Mutations in a minibinder against a Clostridiales eL8/eL30/eS12/Gadd45 domain protein

The target is a ribosomal protein eL8/eL30/eS12/Gadd45 domain-containing protein from a Clostridiales bacterium.

Target sequence: MLNEDKPYHLISLAYKGGNLVTGTELCRSAISKGKAKLVLLSGDCSDNTRKLFTDKCLHKGIPIRIFGTKSRLGRAVGKVDRAVAAVLDEGFSREILKLIDT

Starting binder sequence: MELSKLSEEEKRKIFKYLYELLKKKFSKRLVENILFIIDHFSKDFSIEKLEEAVKYFEKNFKPQSAKKALKQLKKLISLQ

Predicted complex (target, then binder):
Amino acid sequence: MLNEDKPYHLISLAYKGGNLVTGTELCRSAISKGKAKLVLLSGDCSDNTRKLFTDKCLHKGIPIRIFGTKSRLGRAVGKVDRAVAAVLDEGFSREILKLIDT
Amino acid sequence: MELSKLSEEEKRKIFKYLYELLKKKFSKRLVENILFIIDHFSKDFSIEKLEEAVKYFEKNFKPQSAKKALKQLKKLISLQ
């Protein structure tokens, strides 16, 4: 497994286990309700999406990272193109961050 | 200095310089995420926003990475 693929593997596992949501509305809701522990933005998301989630995460002190592409994030969760994902579990959040921040 | 007063070309040069400096110590992905956050705070740069940026970096990045990035940003701000 390539090192670039390891974060996507954890994203897939988190999604299958109900510990990650995708899509603008579910992620906004998770942030507002205090359930989001990490937000991932694709590198090719729209400027509007990037600003919206960056503003919300920075305001609430939630970790946010640019990672991957819409296509690859979509594949990790069995969907077509996904611009944003919210990790809902501290454990998954910590492990994904360790891989992204290396 | 006020990053909001700089032209887009000047901002690009500053961010390119910061990128090359940080890349010597950090991964490409980490550097890009550090600069993404700095860019967000540069649009309405004030002492309050700088304090918010410092708190965010200290909470959300490894302390050593955040400290080095903020040191370089502080030097650039004080030179302007």

All structures and effects described here are computed predictions, and none has been measured.

The grip of the Asn33Val/His40Asn mutant on the target is predicted to loosen. Both mutations lie in binder helix 2, where one removes a polar amide and the other shortens a polar side chain. Neither the starting sequence nor the mutant settles into a reliable pose, so contacts cannot explain the difference.

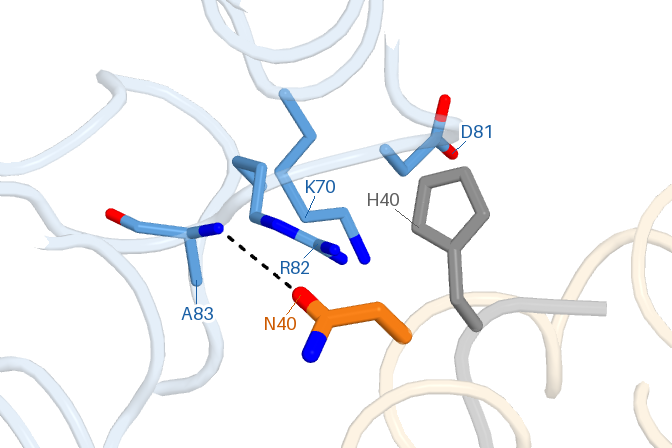
His40Asn near target Lys70, Asp81, Arg82 and Ala83, with the old binder laid onto the new pose, the old side chain in gray, the new one in orange and target residues in blue. Each close-up shows one of several predicted models, with close polar atoms joined by dashes; the text follows the consensus of the predictions, so the two can differ.

Following Arg29Phe and Phe41Val in helix 2 and Tyr56Leu in helix 3, the target is expected to be bound less well than by the parent sequence. A positive charge gives way to an aromatic ring, and two rings become smaller aliphatic groups. Placement on the target remains uncertain, and no single mutation can be blamed.

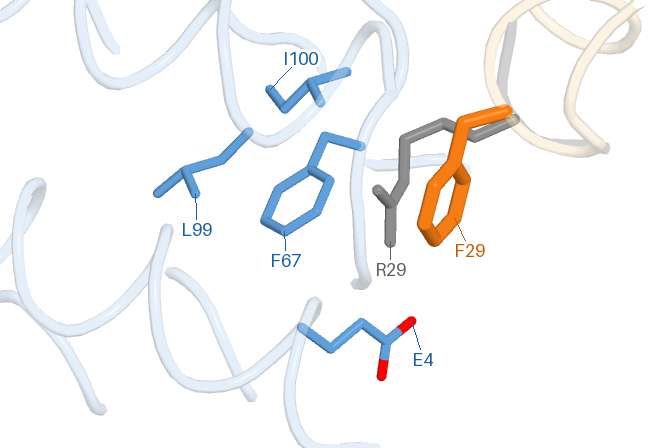
Arg29Phe with target Glu4, Phe67, Leu99 and Ile100.

In the computational screen, Leu30Phe with Phe61Leu is predicted to weaken binding. The pair adds a ring to helix 2 and removes one from the loop after helix 3. Both sites stay hydrophobic, and there is no dependable pose from which to read a cause.

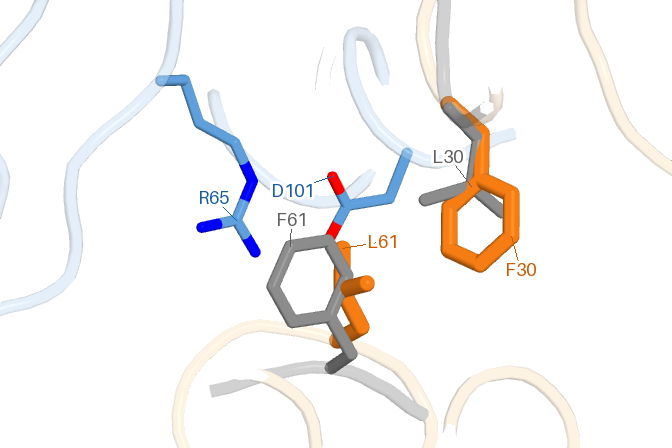
Phe61Leu and Leu30Phe with target Arg65 and Asp101.

The modeled complex suggests that Phe36Ile with Phe41Met loosens binding. These mutations replace two flat rings in helix 2 with a branched and a flexible side chain. The binder still has no well-defined position, and the starting sequence remains the parent.

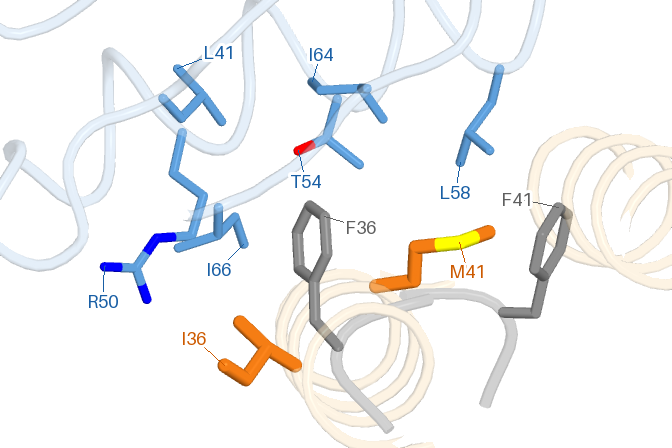
Phe36Ile and Phe41Met with target Leu41, Arg50, Thr54, Leu58, Ile64 and Ile66.

For the His40Gln/Ile47Glu/Lys74Glu mutant, predicted binding improves greatly. A well-defined pose emerges, with Gln40 in binder helix 2 lying against Thr54 and Leu58 of a target helix. Glu47 in helix 3 and Glu74 in helix 4 make no lasting target contact. The flexible glutamine may fit this partly polar, partly hydrophobic surface better than a histidine ring, although the glutamates could contribute indirectly. All three mutations are carried forward.

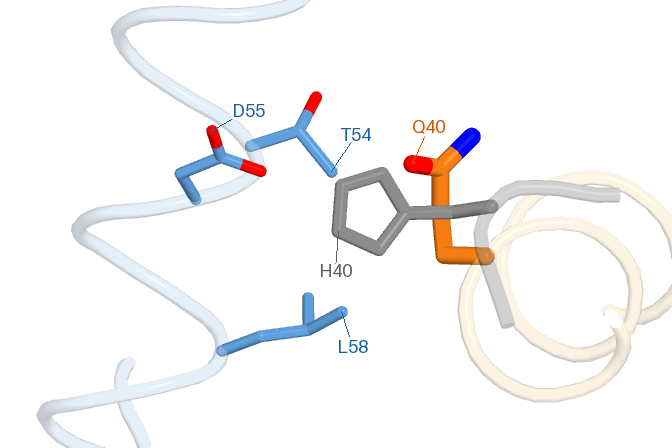
His40Gln with target Thr54, Asp55 and Leu58.

The grip of the Glu20Lys/Leu21Glu mutant is predicted to tighten. Both positions are in binder helix 1 and stay clear of the target before and after mutation, so contacts do not account for the gain. An effect on the binder's own fold or surface is possible. This mutant becomes the parent sequence.

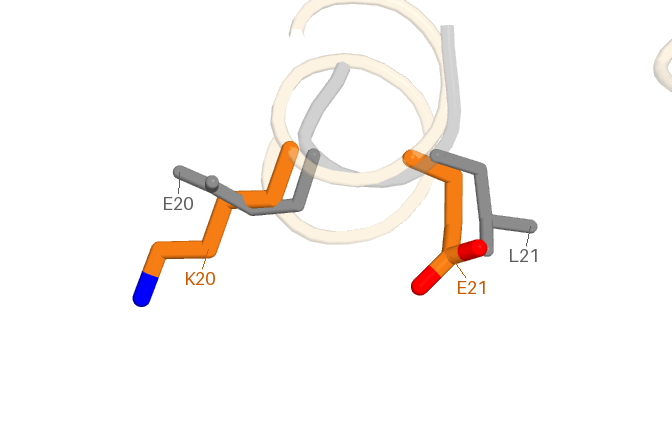
Glu20Lys and Leu21Glu, with no target residue close enough to draw.

Following Arg29Lys and Phe61Tyr, the target is expected to be bound far less well. In the parent sequence, binder Arg29 rests against target Phe67 and Ile100 and hydrogen-bonds to the backbone of Leu99 and Ile100. Lysine keeps the charge and the packing but loses these bonds, which suggests a need for arginine's longer reach and broad guanidinium group. Binder Tyr61 lies against target Arg65 as phenylalanine did and adds a hydrogen bond to it, yet the pair is unfavorable overall.

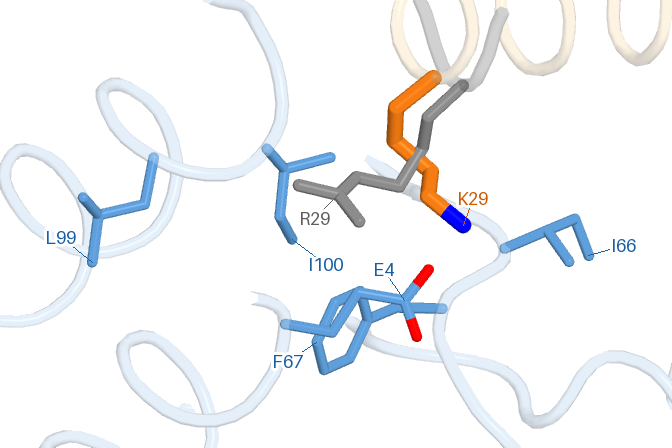
Arg29Lys with target Glu4, Ile66, Phe67, Leu99 and Ile100.

Lys49Arg, Glu51Lys and Asn60Gln, all in helix 3, are together predicted to weaken binding sharply. The mutant has no reliable pose. Of the original binder residues, only Asn60 engages the target consistently: it hydrogen-bonds to the Gly61 backbone, sits against Pro63 and bonds to Arg65 through its own backbone. A longer amide may not fit this target loop, though the charge reversal at binder position 51 could also matter.

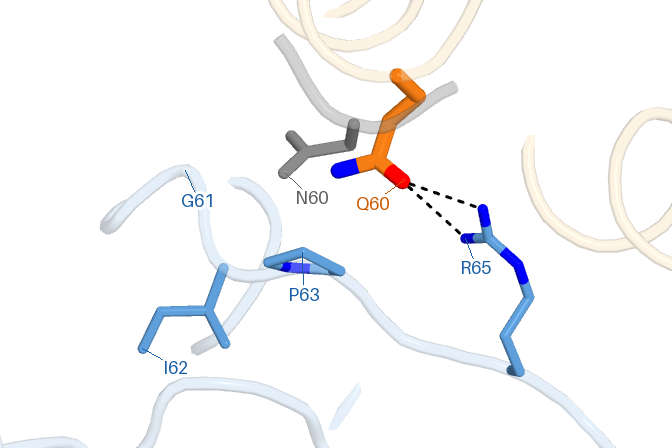
Asn60Gln with target Gly61, Ile62, Pro63 and Arg65.

The modeled complex suggests that Phe36Tyr with Ile37Met, both in helix 2, greatly loosens binding. Tyr36 keeps the phenylalanine's contacts with target Arg50, Thr54 and Ile66 and adds a hydrogen bond to Thr54. Where Ile37 only grazes target Leu58 and Ile64, Met37 presses against both and against Thr54. Binder Gln40, however, loses Leu58. The longer side chains may crowd this patch, and their extra contacts bring no net benefit.

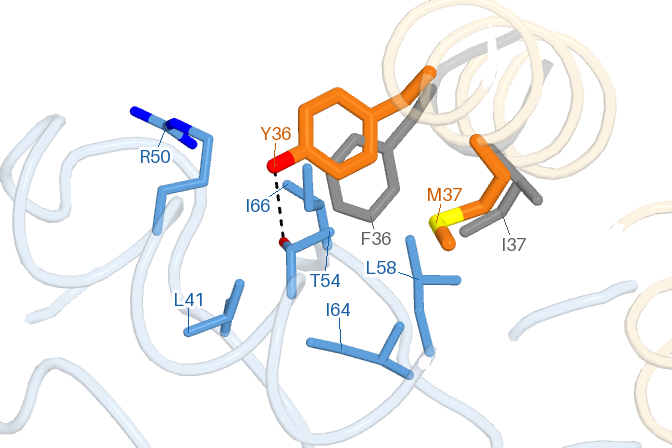
Phe36Tyr and Ile37Met with target Leu41, Arg50, Thr54, Leu58, Ile64 and Ile66.

For the Lys5Pro/Lys49Arg mutant, binding probably improves. Neither position holds a steady target contact with either side chain, leaving the gain unexplained by the interface. Proline may stiffen the binder's N-terminal loop, and arginine suits a helix. Both mutations enter the parent sequence, and the tolerance of Arg49 here points to Glu51Lys or Asn60Gln as the likelier cause of the earlier loss of pose.

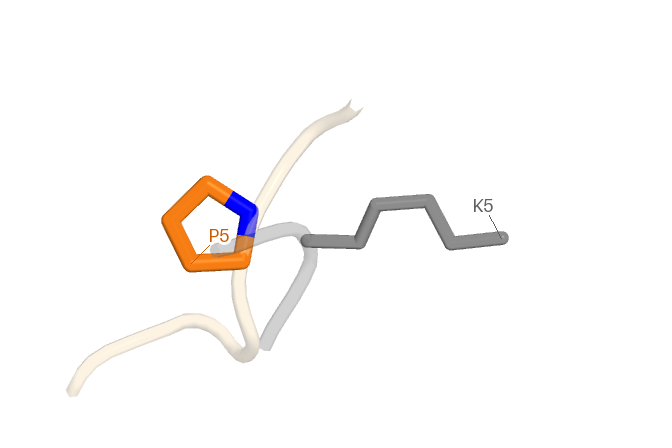
Lys5Pro, with no target residue close enough to draw.

The grip of the Phe41Ile/Lys71Glu mutant is predicted to loosen markedly. Binder Phe41 lies against target Leu58, which the shorter isoleucine scarcely reaches, while position 71 in helix 4 stays off the interface. Binder Gln40 trades Leu58 for Arg50, and binder Tyr56 loses its packing and backbone bond with target Ile62. A new salt bridge from binder Arg49 to target Asp55 and a hydrogen bond from binder Glu52 to target His59 do not compensate. Covering Leu58 appears to matter more than these polar additions.

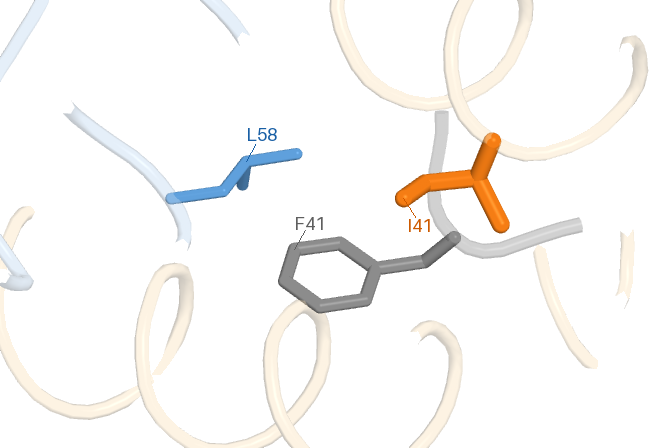
Phe41Ile with target Leu58.

Following Arg12Gln, Ile37Leu and Asn60Gln, the target is expected to be bound much less well than by the parent sequence. Binder position 12 in helix 1 has no stable contact, and Leu37 merely brushes target Thr54 and Ile64. Gln60 still meets target Pro63 but loses the hydrogen bonds to Gly61 and Arg65, again suggesting that it is too long. Binder Gln40 leaves target Leu58, and binder Phe61 leaves Arg65. Binder Ser27 shifts its bond from the Thr102 backbone to that of Asp101, and binder Asp44 gains a salt bridge to target Lys51, without offsetting the losses.

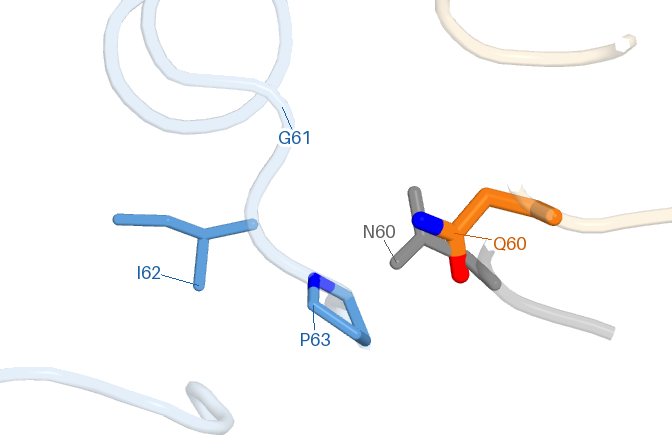
Asn60Gln with target Gly61, Ile62 and Pro63.

In the screen, Gln40His with Phe61Tyr is predicted to weaken binding substantially. The restored His40 keeps target Thr54 and hydrogen-bonds to Asp55 but lacks glutamine's contact with Leu58. Binder Tyr61 rests on target Arg65, this time without a hydrogen bond. Binder Asn33 and Lys59 gain packing against target Ile66 and Gly61, respectively. The result fits a preference for glutamine at binder position 40, but Tyr61 also appears in an earlier unfavorable mutant and may share the responsibility.

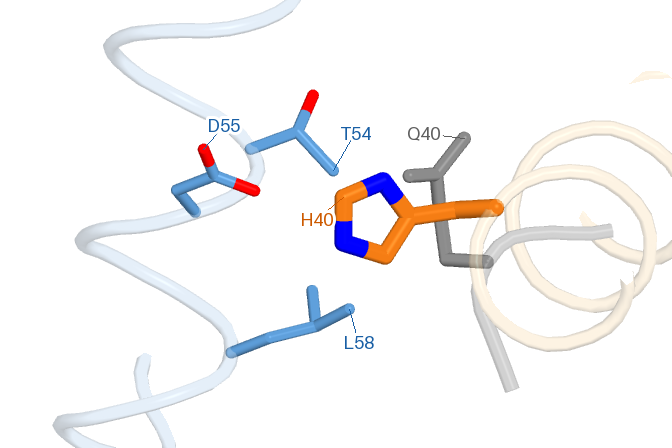
Gln40His with target Thr54, Asp55 and Leu58.

The modeled complex suggests that Lys20Glu with Asn60Ile loosens binding considerably. The first mutation reverses a retained change away from the interface. Ile60 preserves the contact with target Pro63 and the main-chain bond to Arg65, but its hydrocarbon side chain cannot bond to the Gly61 backbone. Binder Tyr56 loses its packing on Ile62 and its bond to the Ile64 backbone, and binder Gln40 loses Leu58, despite new packing on target Cys57, Ile64 and Ile66. Asparagine may therefore help to align helix 3 with the target loop.

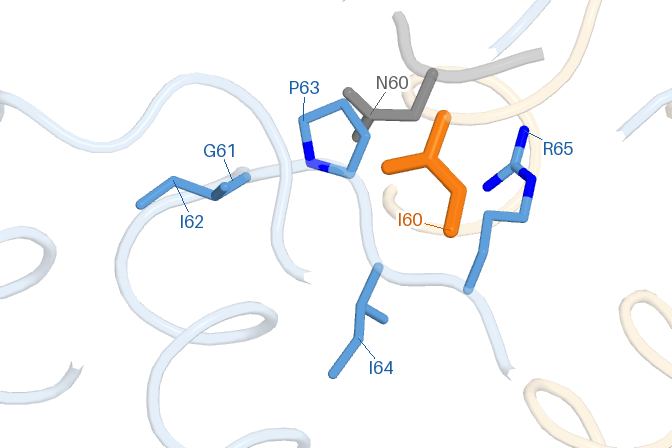
Asn60Ile with target Gly61, Ile62, Pro63, Ile64 and Arg65.

For the Phe36Leu/Tyr56Phe mutant, predicted binding deteriorates severely. No dependable pose remains. In the parent sequence, binder Tyr56 lies against target Leu58, Gly61 and Ile62 and hydrogen-bonds to the backbone of Ile62 and Ile64, which phenylalanine cannot do without a hydroxyl. Leu36 also offers less surface than the ring that spans target Arg50, Thr54 and Ile66. Either loss could be responsible.

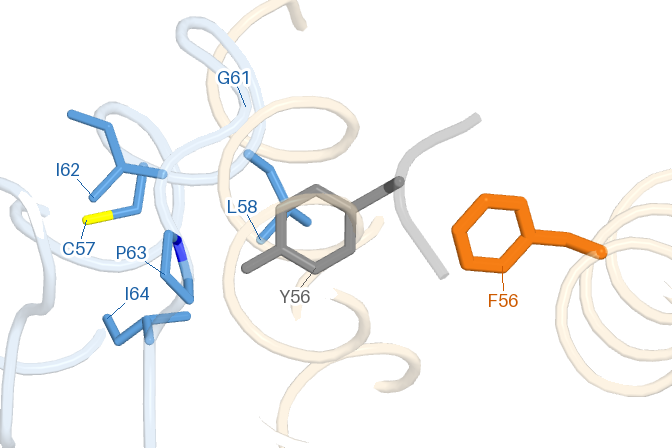
Tyr56Phe with target Cys57, Leu58, Gly61, Ile62, Pro63 and Ile64, with the mutant laid onto the parent's pose.

The grip of the Tyr56His/Phe61Ile mutant is predicted to loosen greatly. The binder again has no well-defined position on the target. Histidine can form hydrogen bonds but is probably too short to reach the target backbone as tyrosine does, and isoleucine removes the flat ring that lies against target Arg65. The two effects cannot be separated.

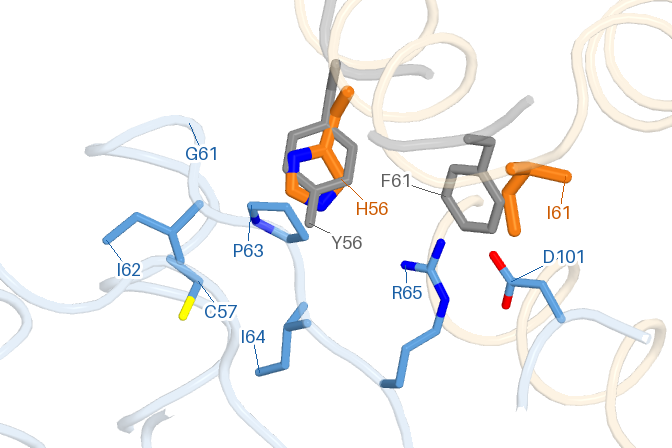
Tyr56His and Phe61Ile with target Cys57, Gly61, Ile62, Pro63, Ile64, Arg65 and Asp101.

Following Lys59Arg and Lys62Phe, the target is expected to be bound far more weakly. Lys59 in binder helix 3 hydrogen-bonds to the backbone of target Gly61, whereas Arg59 keeps no consistent contact. In the following binder loop, Phe62 exchanges a glancing contact with target Lys98 for equally light ones with Arg65 and Asp101. Binder Asn33 gains packing on Ile66, but Tyr56 loses its packing on target Gly61 and Ile62 and its bond to Ile64. The bulkier residues may dislodge helix 3 from the target loop.

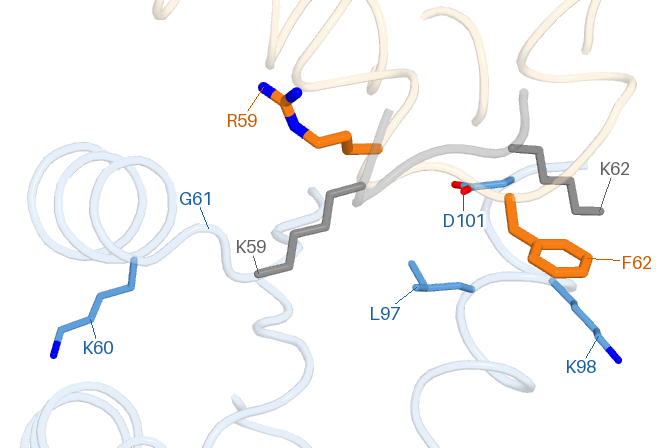
Lys62Phe and Lys59Arg with target Lys60, Gly61, Leu97, Lys98 and Asp101.

The best design overall carries Lys5Pro, Glu20Lys, Leu21Glu, His40Gln, Ile47Glu, Lys49Arg and Lys74Glu. It has a well-defined modeled interface and is predicted to bind far better than the starting sequence.

Final binder sequence: MELSPLSEEEKRKIFKYLYKELKKKFSKRLVENILFIIDQFSKDFSEERLEEAVKYFEKNFKPQSAKKALKQLEKLISLQ

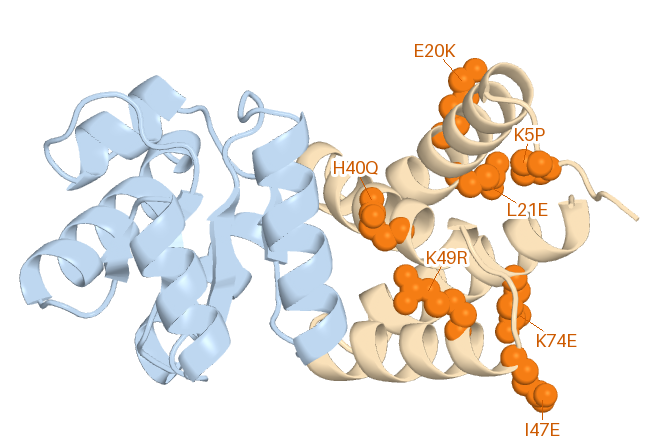
The final complex, with the target in pale blue, the binder in pale orange and side chains that differ from the start as orange spheres.

The predictions favor a binder that covers the target's Thr54 and Leu58 helix face and neighboring Ile66 with closely fitted side chains: phenylalanine at binder positions 36 and 41, glutamine at 40 and a lightly touching isoleucine at 37. They also favor hydrogen bonds to exposed target backbone. Binder Tyr56 supplies both a ring and a hydroxyl at target Ile62 and Ile64, Lys59 and the short amide of Asn60 engage Gly61, and Asn33 bonds to Ile66. Near the target's C-terminus, binder Arg29 reaches Leu99 and Ile100, Ser27 bonds to Thr102, and Leu30 lies against Asp101. The ring of binder Phe61 rests on target Arg65.

The predictions disfavor shrinking the interface rings, removing the Tyr56 hydroxyl, adding hydroxyls to Phe36 or Phe61, lengthening Asn60 or making it hydrophobic, and interchanging lysine and arginine at binder positions 29 and 59. These preferences are inferred from combined mutations. Added polar contacts do not make up for losing Leu58 coverage or the backbone bonds, and apart from Gln40, the retained mutations all lie away from the interface.